Tuning an antibody Fv against a Dyadobacter LTXXQ motif family protein

An arginine sits in the middle of this site, on a helical surface crowded with charged side chains and dotted with tyrosines and leucines. The target is an LTXXQ motif family protein from Dyadobacter, possibly just one domain of it. All structures and binding effects here are model predictions, so experiments could tell a different story.

Target sequence: MRFFAIAIFAFFVGMHQAQAQNFKAELKKLDSEIKAAYKNKKLTELEYSKLQREQDVILAAIEKAQADDIVTPDEKNKIHSKIVRSKKRLAKYKTNREVY

Starting Fv: VH: QVQLLQSGAELVRPGASVTLSCKASGYTSRGNQLHWVKQTPVRGLDWIGAFFRNADAAASNQKVKGRAILTADKSSSTAYMELRSLTSEDSAVYYCTREYYDGLPHVWGTGTTVTVSS VL: DVLMTQTPLSLPVSLGGQASISCRSSQSILDDDGDYILEWYLQKPGQSPKLLIYKASNRASGVPDRFSGSGSGTDFTLKISRVETEDLGVYYCFQYEHFPYTFGGGTKLEIK

Co-folded model of the target and the binder:
């Protein structure tokens, strides 16, 4: 029982660290999509600036959470929500220009 | 602990250019946007532009008419603003400032005084 | 450009009194999430500006609760209860929903 409990705790700690690395990878992929949309003139300068501000905020939140060694459930929810919101904004900004 | 260290005062002639620097130090996460703000006694605070370090891109106020060129050096955590074709209306204190969200304090540099005199 | 109109330009107050500063935007500064993208700054003499309020009503870290922000539509208010000498200086409102980002003209808070 004690060895199972230790292995389960180590597994959950490993899962939390892997999830923080997944956020960084997800943010980097989103950044590439934002830059491509801007280069292809699908975003106004203002829209690009707003998405880049979100990139800065999300990266800072991820790095702060990683500095604490373990990403808490509250930190995960906050980071996830910011990424989801930023993805939705990118999609909206790209389609706004296409509506014309 | 987080500081934005700005370059020293500048005395320049009309028609010249000046380059101001802003270096981040302390416990900073990377990726924050950097803004430049002009202050005069008459007009107060005027936003000049922003540099987006992550995107290596800038936006600027049309009032500076393309005279403001915003850049950064990746390796030194230093941002730069070049102002060209200076006139006496460019005499001001220039601040760099770093933007945060979620109630974190914004950090402002100490300011650089630029005096344009004939 | 979004014009940010502050009133009054000068606001004399007694120590321990109350102050109210108005800021009006010439167009909406409401973002896609329903937040008002408005900040309040204090610049004390000889110092850089310091953030007091963000998103119209949220106090920045370390700002005393005697500072409060409110507003809706295009009309915003900063209130200061129990004014102290440390509160004296120039107050600015600031919008960053639209380019160019714009400041209000400033309100000087000073002793009667």

HC and LC mark the antibody's heavy and light chains, each numbered sequentially, and residues without either label belong to the target. That central arginine is Arg53. At the start it forms a salt bridge with HC Glu99 and a hydrogen bond with LC Tyr101, while HC Gln33 and LC Tyr96 rest against it. Each round makes one mutation in the best design so far.

Round 1 is LC Asp33Ser, in CDR-L1, which leaves the predicted interaction essentially undisturbed. The aspartate forms salt bridges with Arg85 and Arg89, and the serine hydrogen bonds to both instead. A neutral acceptor apparently serves about as well as a charge here. With no clear gain, the aspartate stays.

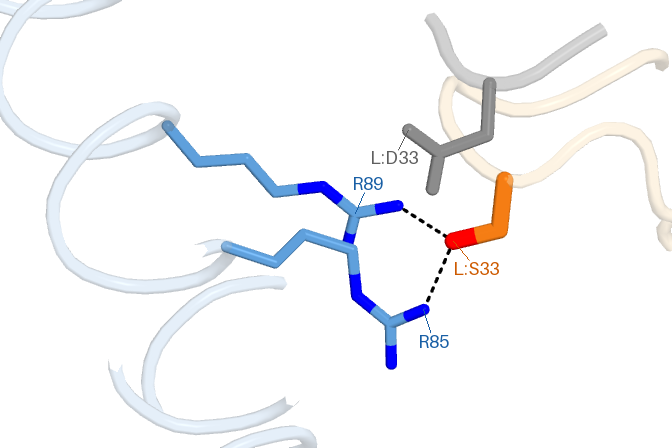
LC Asp33Ser beside Arg85 and Arg89, with the old side chain in gray, the new one in orange and target residues in blue. Here and below, any dashes link polar atoms that lie close in one sampled model; the text goes by what most predictions agree on, which may be fewer bonds.

Round 2 is HC Asn54Ile, in CDR-H2, and this form is predicted to perform worse than the best design so far. The asparagine hydrogen bonds to Asp31 and Gln52, with a backbone hydrogen bond to Lys35 as well. The variant yields no reliable pose, so its contacts are unknown, but a hydrocarbon side chain cannot stand in for an amide among polar partners.

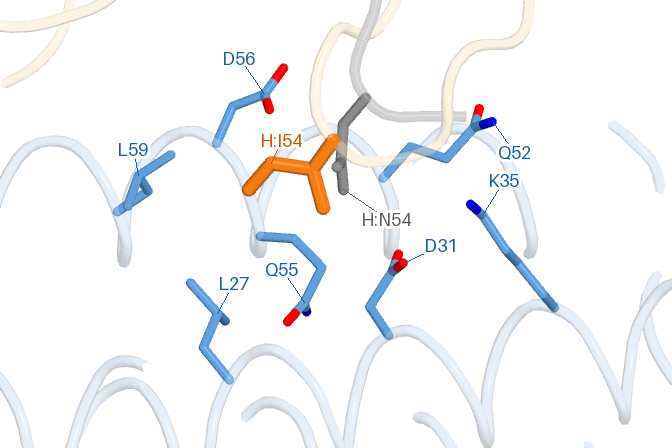
HC Asn54Ile with Asp31, Lys35, Gln52 and neighbouring target residues.

Round 3 is LC Tyr101Gln, in CDR-L3, under which binding is expected to be strongly disfavoured. The tyrosine hydrogen bonds to Arg53, and without it the antibody cannot be placed with confidence. Glutamine also makes hydrogen bonds, so the reach and rigidity of the ring probably matter too.

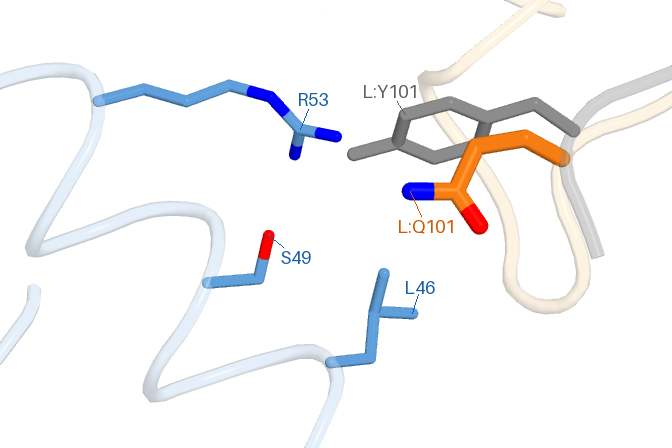
LC Tyr101Gln with Leu46, Ser49 and Arg53.

Round 4, LC Glu97Thr in the same loop, brings a predicted loss of affinity. The glutamate holds Lys50 through a salt bridge and a backbone hydrogen bond, whereas the shorter, neutral threonine only grazes Leu46 and Lys50. The pose also moves, and LC Asp32 loses its salt bridge to Lys92. Giving up these charge pairs is the likely cost.

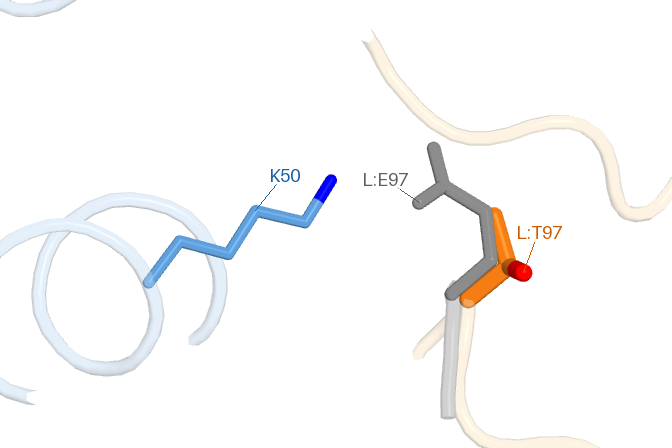
LC Glu97Thr next to Lys50.

Round 5 is LC Phe99Ile, also in CDR-L3, and computed affinity turns out much lower. The phenylalanine lies against Glu45, Leu46 and Ser49, while the isoleucine variant has no trustworthy pose. Both residues are hydrophobic, which suggests that this patch needs the broad, flat surface of a ring.

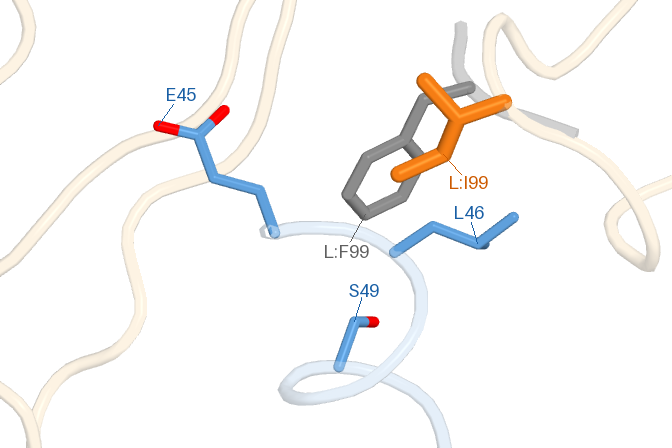
LC Phe99Ile with Glu45, Leu46 and Ser49.

Round 6 is HC Asn54Trp, and its predicted effect on affinity is severely detrimental. As with isoleucine, no dependable pose emerges. Both replacements remove the amide that bonds to Asp31 and Gln52, and tryptophan adds considerable bulk, so I read this as a position for something small and polar.

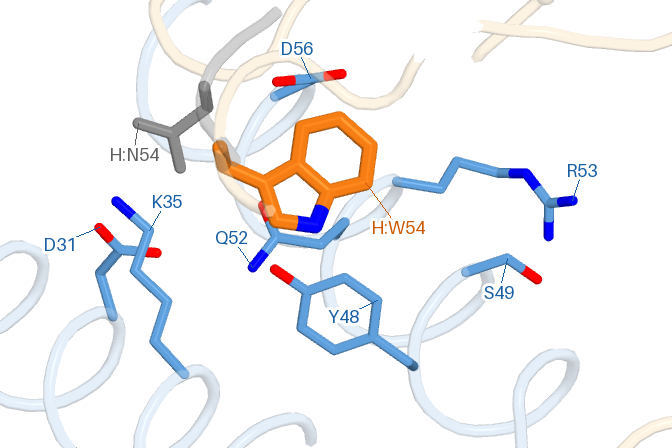
HC Asn54Trp laid onto the earlier design's pose, with Asp31, Lys35, Gln52 and nearby target residues.

Round 7 is HC Ala58Val, in CDR-H2, and the modelled interaction is about as strong as before. Alanine and valine alike only brush Glu45, so the extra methyl groups seem to have little to press against. The starting Fv remains the best design so far.

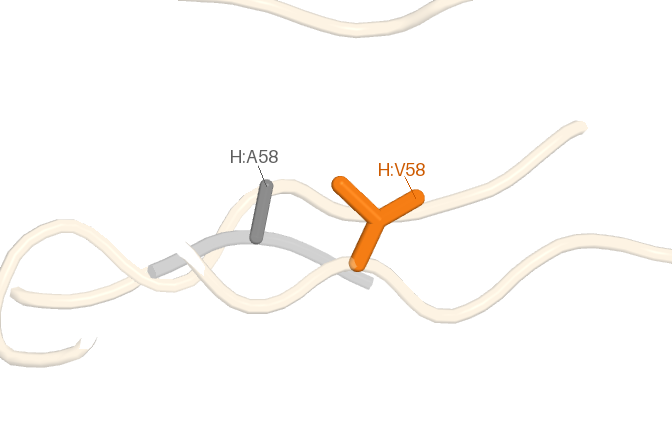
HC Ala58Val, with no target residue near enough to draw.

Round 8 is LC Asp32Glu, in CDR-L1, a form predicted to perform better than the best design so far. The aspartate pairs with Lys92. The glutamate instead forms a salt bridge with Arg89, hydrogen bonds to Tyr93 and packs against both, so one extra methylene plausibly brings new partners within reach. The pose shifts too, and HC Gln33 gains hydrogen bonds to Ser49, although those also appear in rounds 1 and 4 without any benefit. This mutation is carried forward.

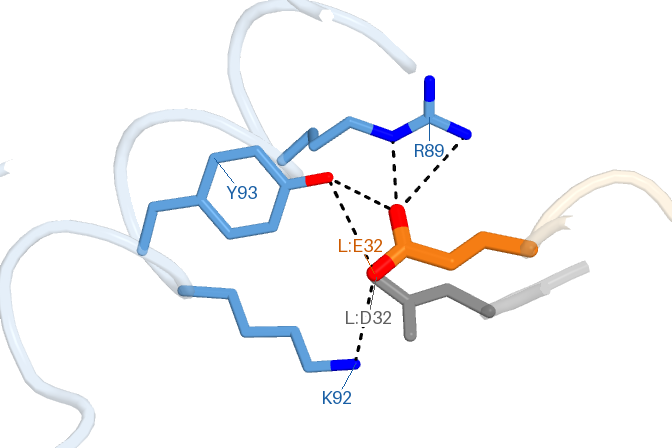
LC Asp32Glu with Arg89, Lys92 and Tyr93.

Round 9 is LC Glu97Arg, under which the modelled interaction is disfavoured. The salt bridge to Lys50 goes, and the arginine makes only glancing contact with Leu46. LC Asp31 picks up Lys50, but that apparently does not make up for putting a positive charge near a lysine.

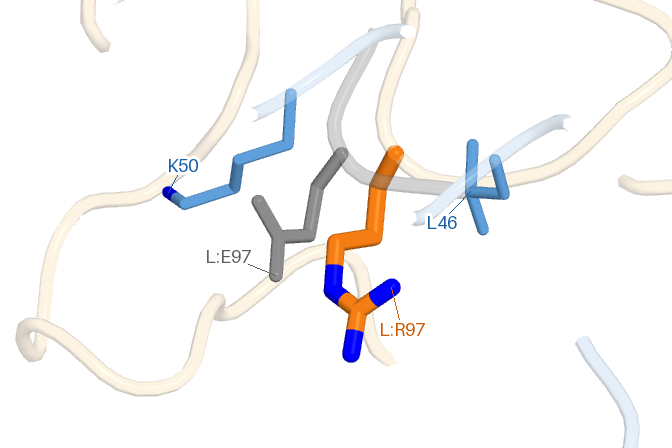
LC Glu97Arg with Leu46 and Lys50.

Round 10, LC Glu97Met, gives a predicted drop in affinity. Methionine is long enough to lie against Lys50 but cannot form the salt bridge. Since threonine, arginine and methionine all fall short, the negative charge looks like the essential feature, and the glutamate stays.

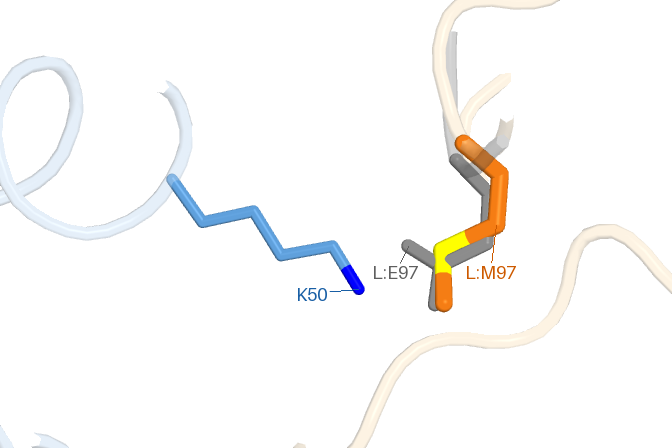
LC Glu97Met next to Lys50.

Round 11 is HC Tyr101Phe, in CDR-H3, and computed affinity comes out roughly unchanged. In this comparison the tyrosine has no consistent contact, while phenylalanine packs against Asp56 and Val57. Elsewhere, HC Gln33 and LC Tyr101 each lose a hydrogen bond to Ser49, which may offset that packing. The hydroxyl seems dispensable, but the mutation is not kept.

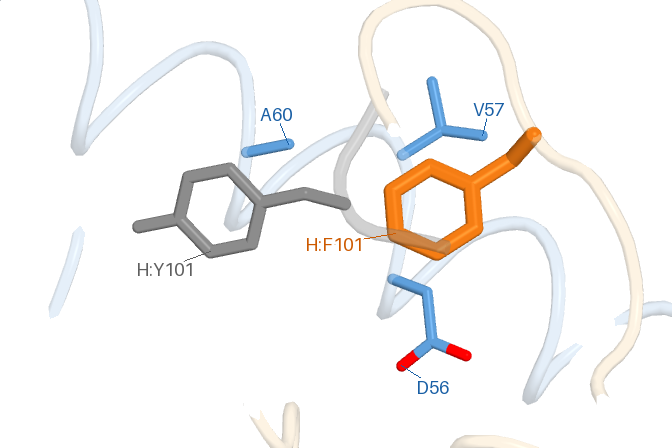
HC Tyr101Phe with Asp56, Val57 and Ala60, the old binder laid onto the new pose.

Round 12 is HC Ala55Val, in CDR-H2, and the expected effect on affinity is beneficial. Alanine touches Tyr38 and Tyr48, and valine keeps both while reaching Lys35 and Lys39. Tyrosine rings and the carbon stems of lysines offer nonpolar surface, which valine probably fills more fully. Unlike HC position 58, this spot has neighbours to receive the added bulk. The valine joins LC Glu32 in the best design so far.

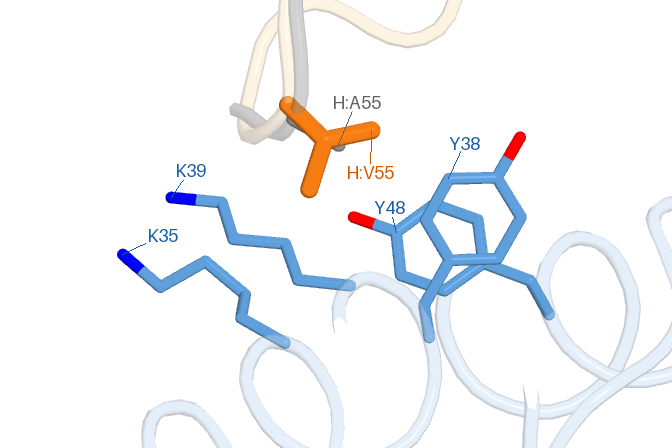
HC Ala55Val among Lys35, Tyr38, Lys39 and Tyr48.

Round 13 is HC Gln33His, in CDR-H1, which undermines the predicted interaction. Glutamine sits against Ser49 and hydrogen bonds to both its side chain and its backbone. Histidine gives all that up and leans on Gln52 instead. The stiffer ring presumably cannot put its polar atoms where the flexible amide does, so glutamine stays.

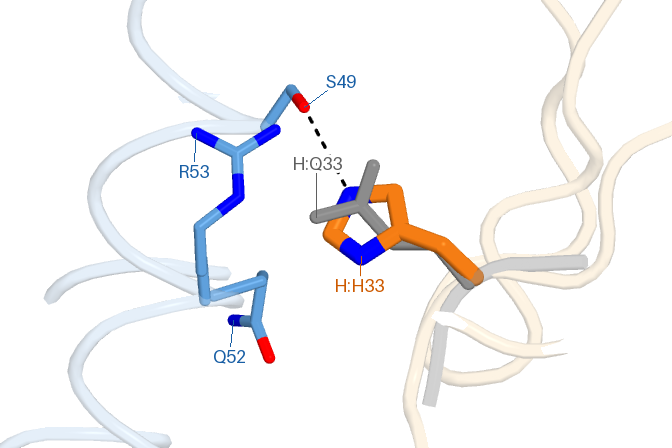
HC Gln33His with Ser49, Gln52 and Arg53.

Round 14 is HC Tyr101Gly, and this form is predicted to outperform the best design so far. The tyrosine by now packs against Asp56 and Val57, whereas glycine hardly touches them or Arg53. Next door, HC Asp102 comes to rest against Arg53, while HC Val55 loses contact with Lys39. The contacts alone do not clearly explain the gain. Given that phenylalanine and tyrosine perform alike, removing the ring may free the loop to settle better. The glycine is kept.

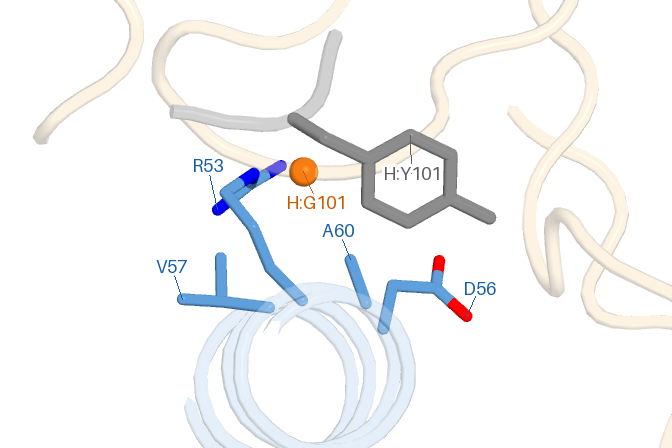
HC Tyr101Gly with Arg53, Asp56, Val57 and Ala60.

Round 15 is HC Pro105Leu, in CDR-H3, under which binding is expected to be disfavoured. Neither residue makes lasting contact with the target. Even so, HC Glu99 loses its salt bridge to Arg53 and HC Asn32 its hydrogen bonds to Asp56, while HC Val55 regains Lys39. The proline probably acts indirectly by holding the loop in shape, and it stays.

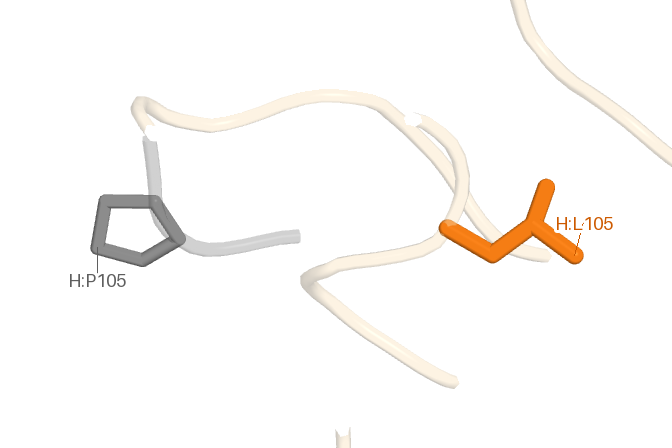
HC Pro105Leu, the old binder laid onto the new pose, with no target residue near enough to draw.

The best design overall carries LC Asp32Glu, HC Ala55Val and HC Tyr101Gly. It is predicted to bind far better than the starting Fv, and its interface is modelled with confidence. In that complex LC Glu32 keeps its hydrogen bond to Tyr93, but its salt bridge is now with Lys50.

Final Fv: VH: QVQLLQSGAELVRPGASVTLSCKASGYTSRGNQLHWVKQTPVRGLDWIGAFFRNVDAAASNQKVKGRAILTADKSSSTAYMELRSLTSEDSAVYYCTREYGDGLPHVWGTGTTVTVSS VL: DVLMTQTPLSLPVSLGGQASISCRSSQSILDEDGDYILEWYLQKPGQSPKLLIYKASNRASGVPDRFSGSGSGTDFTLKISRVETEDLGVYYCFQYEHFPYTFGGGTKLEIK

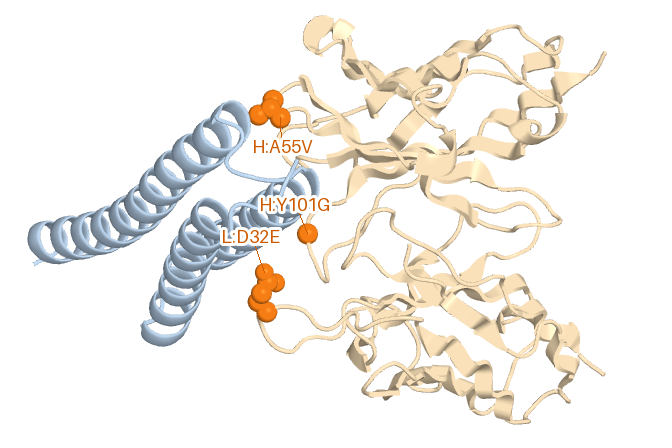
The whole final complex, with the target in pale blue, the antibody in pale orange and the side chains that differ from the start as orange spheres.

So what does this target want? Around Arg53 and Ser49, the predictions favour tyrosine at LC 101 and glutamine at HC 33 for hydrogen bonding, with HC Glu99 supplying a salt bridge, though that residue is never varied. They favour glutamate at LC 97 and LC 32, facing Lys50 and Tyr93, while LC 33 can meet Arg85 and Arg89 with either aspartate or serine. For packing, they prefer phenylalanine at LC 99 over Glu45 and Leu46, and valine at HC 55 against Tyr38 and Tyr48. HC 54 does best as an asparagine beside Gln52, and CDR-H3 with glycine at 101 and proline at 105.

The predictions argue against large hydrophobic residues at HC 54, a neutral or positive side chain at LC 97, histidine at HC 33, and giving up either ring at LC 99 and LC 101. They also advise care with the CDR-H3 proline, which seems to support the interface without touching the target.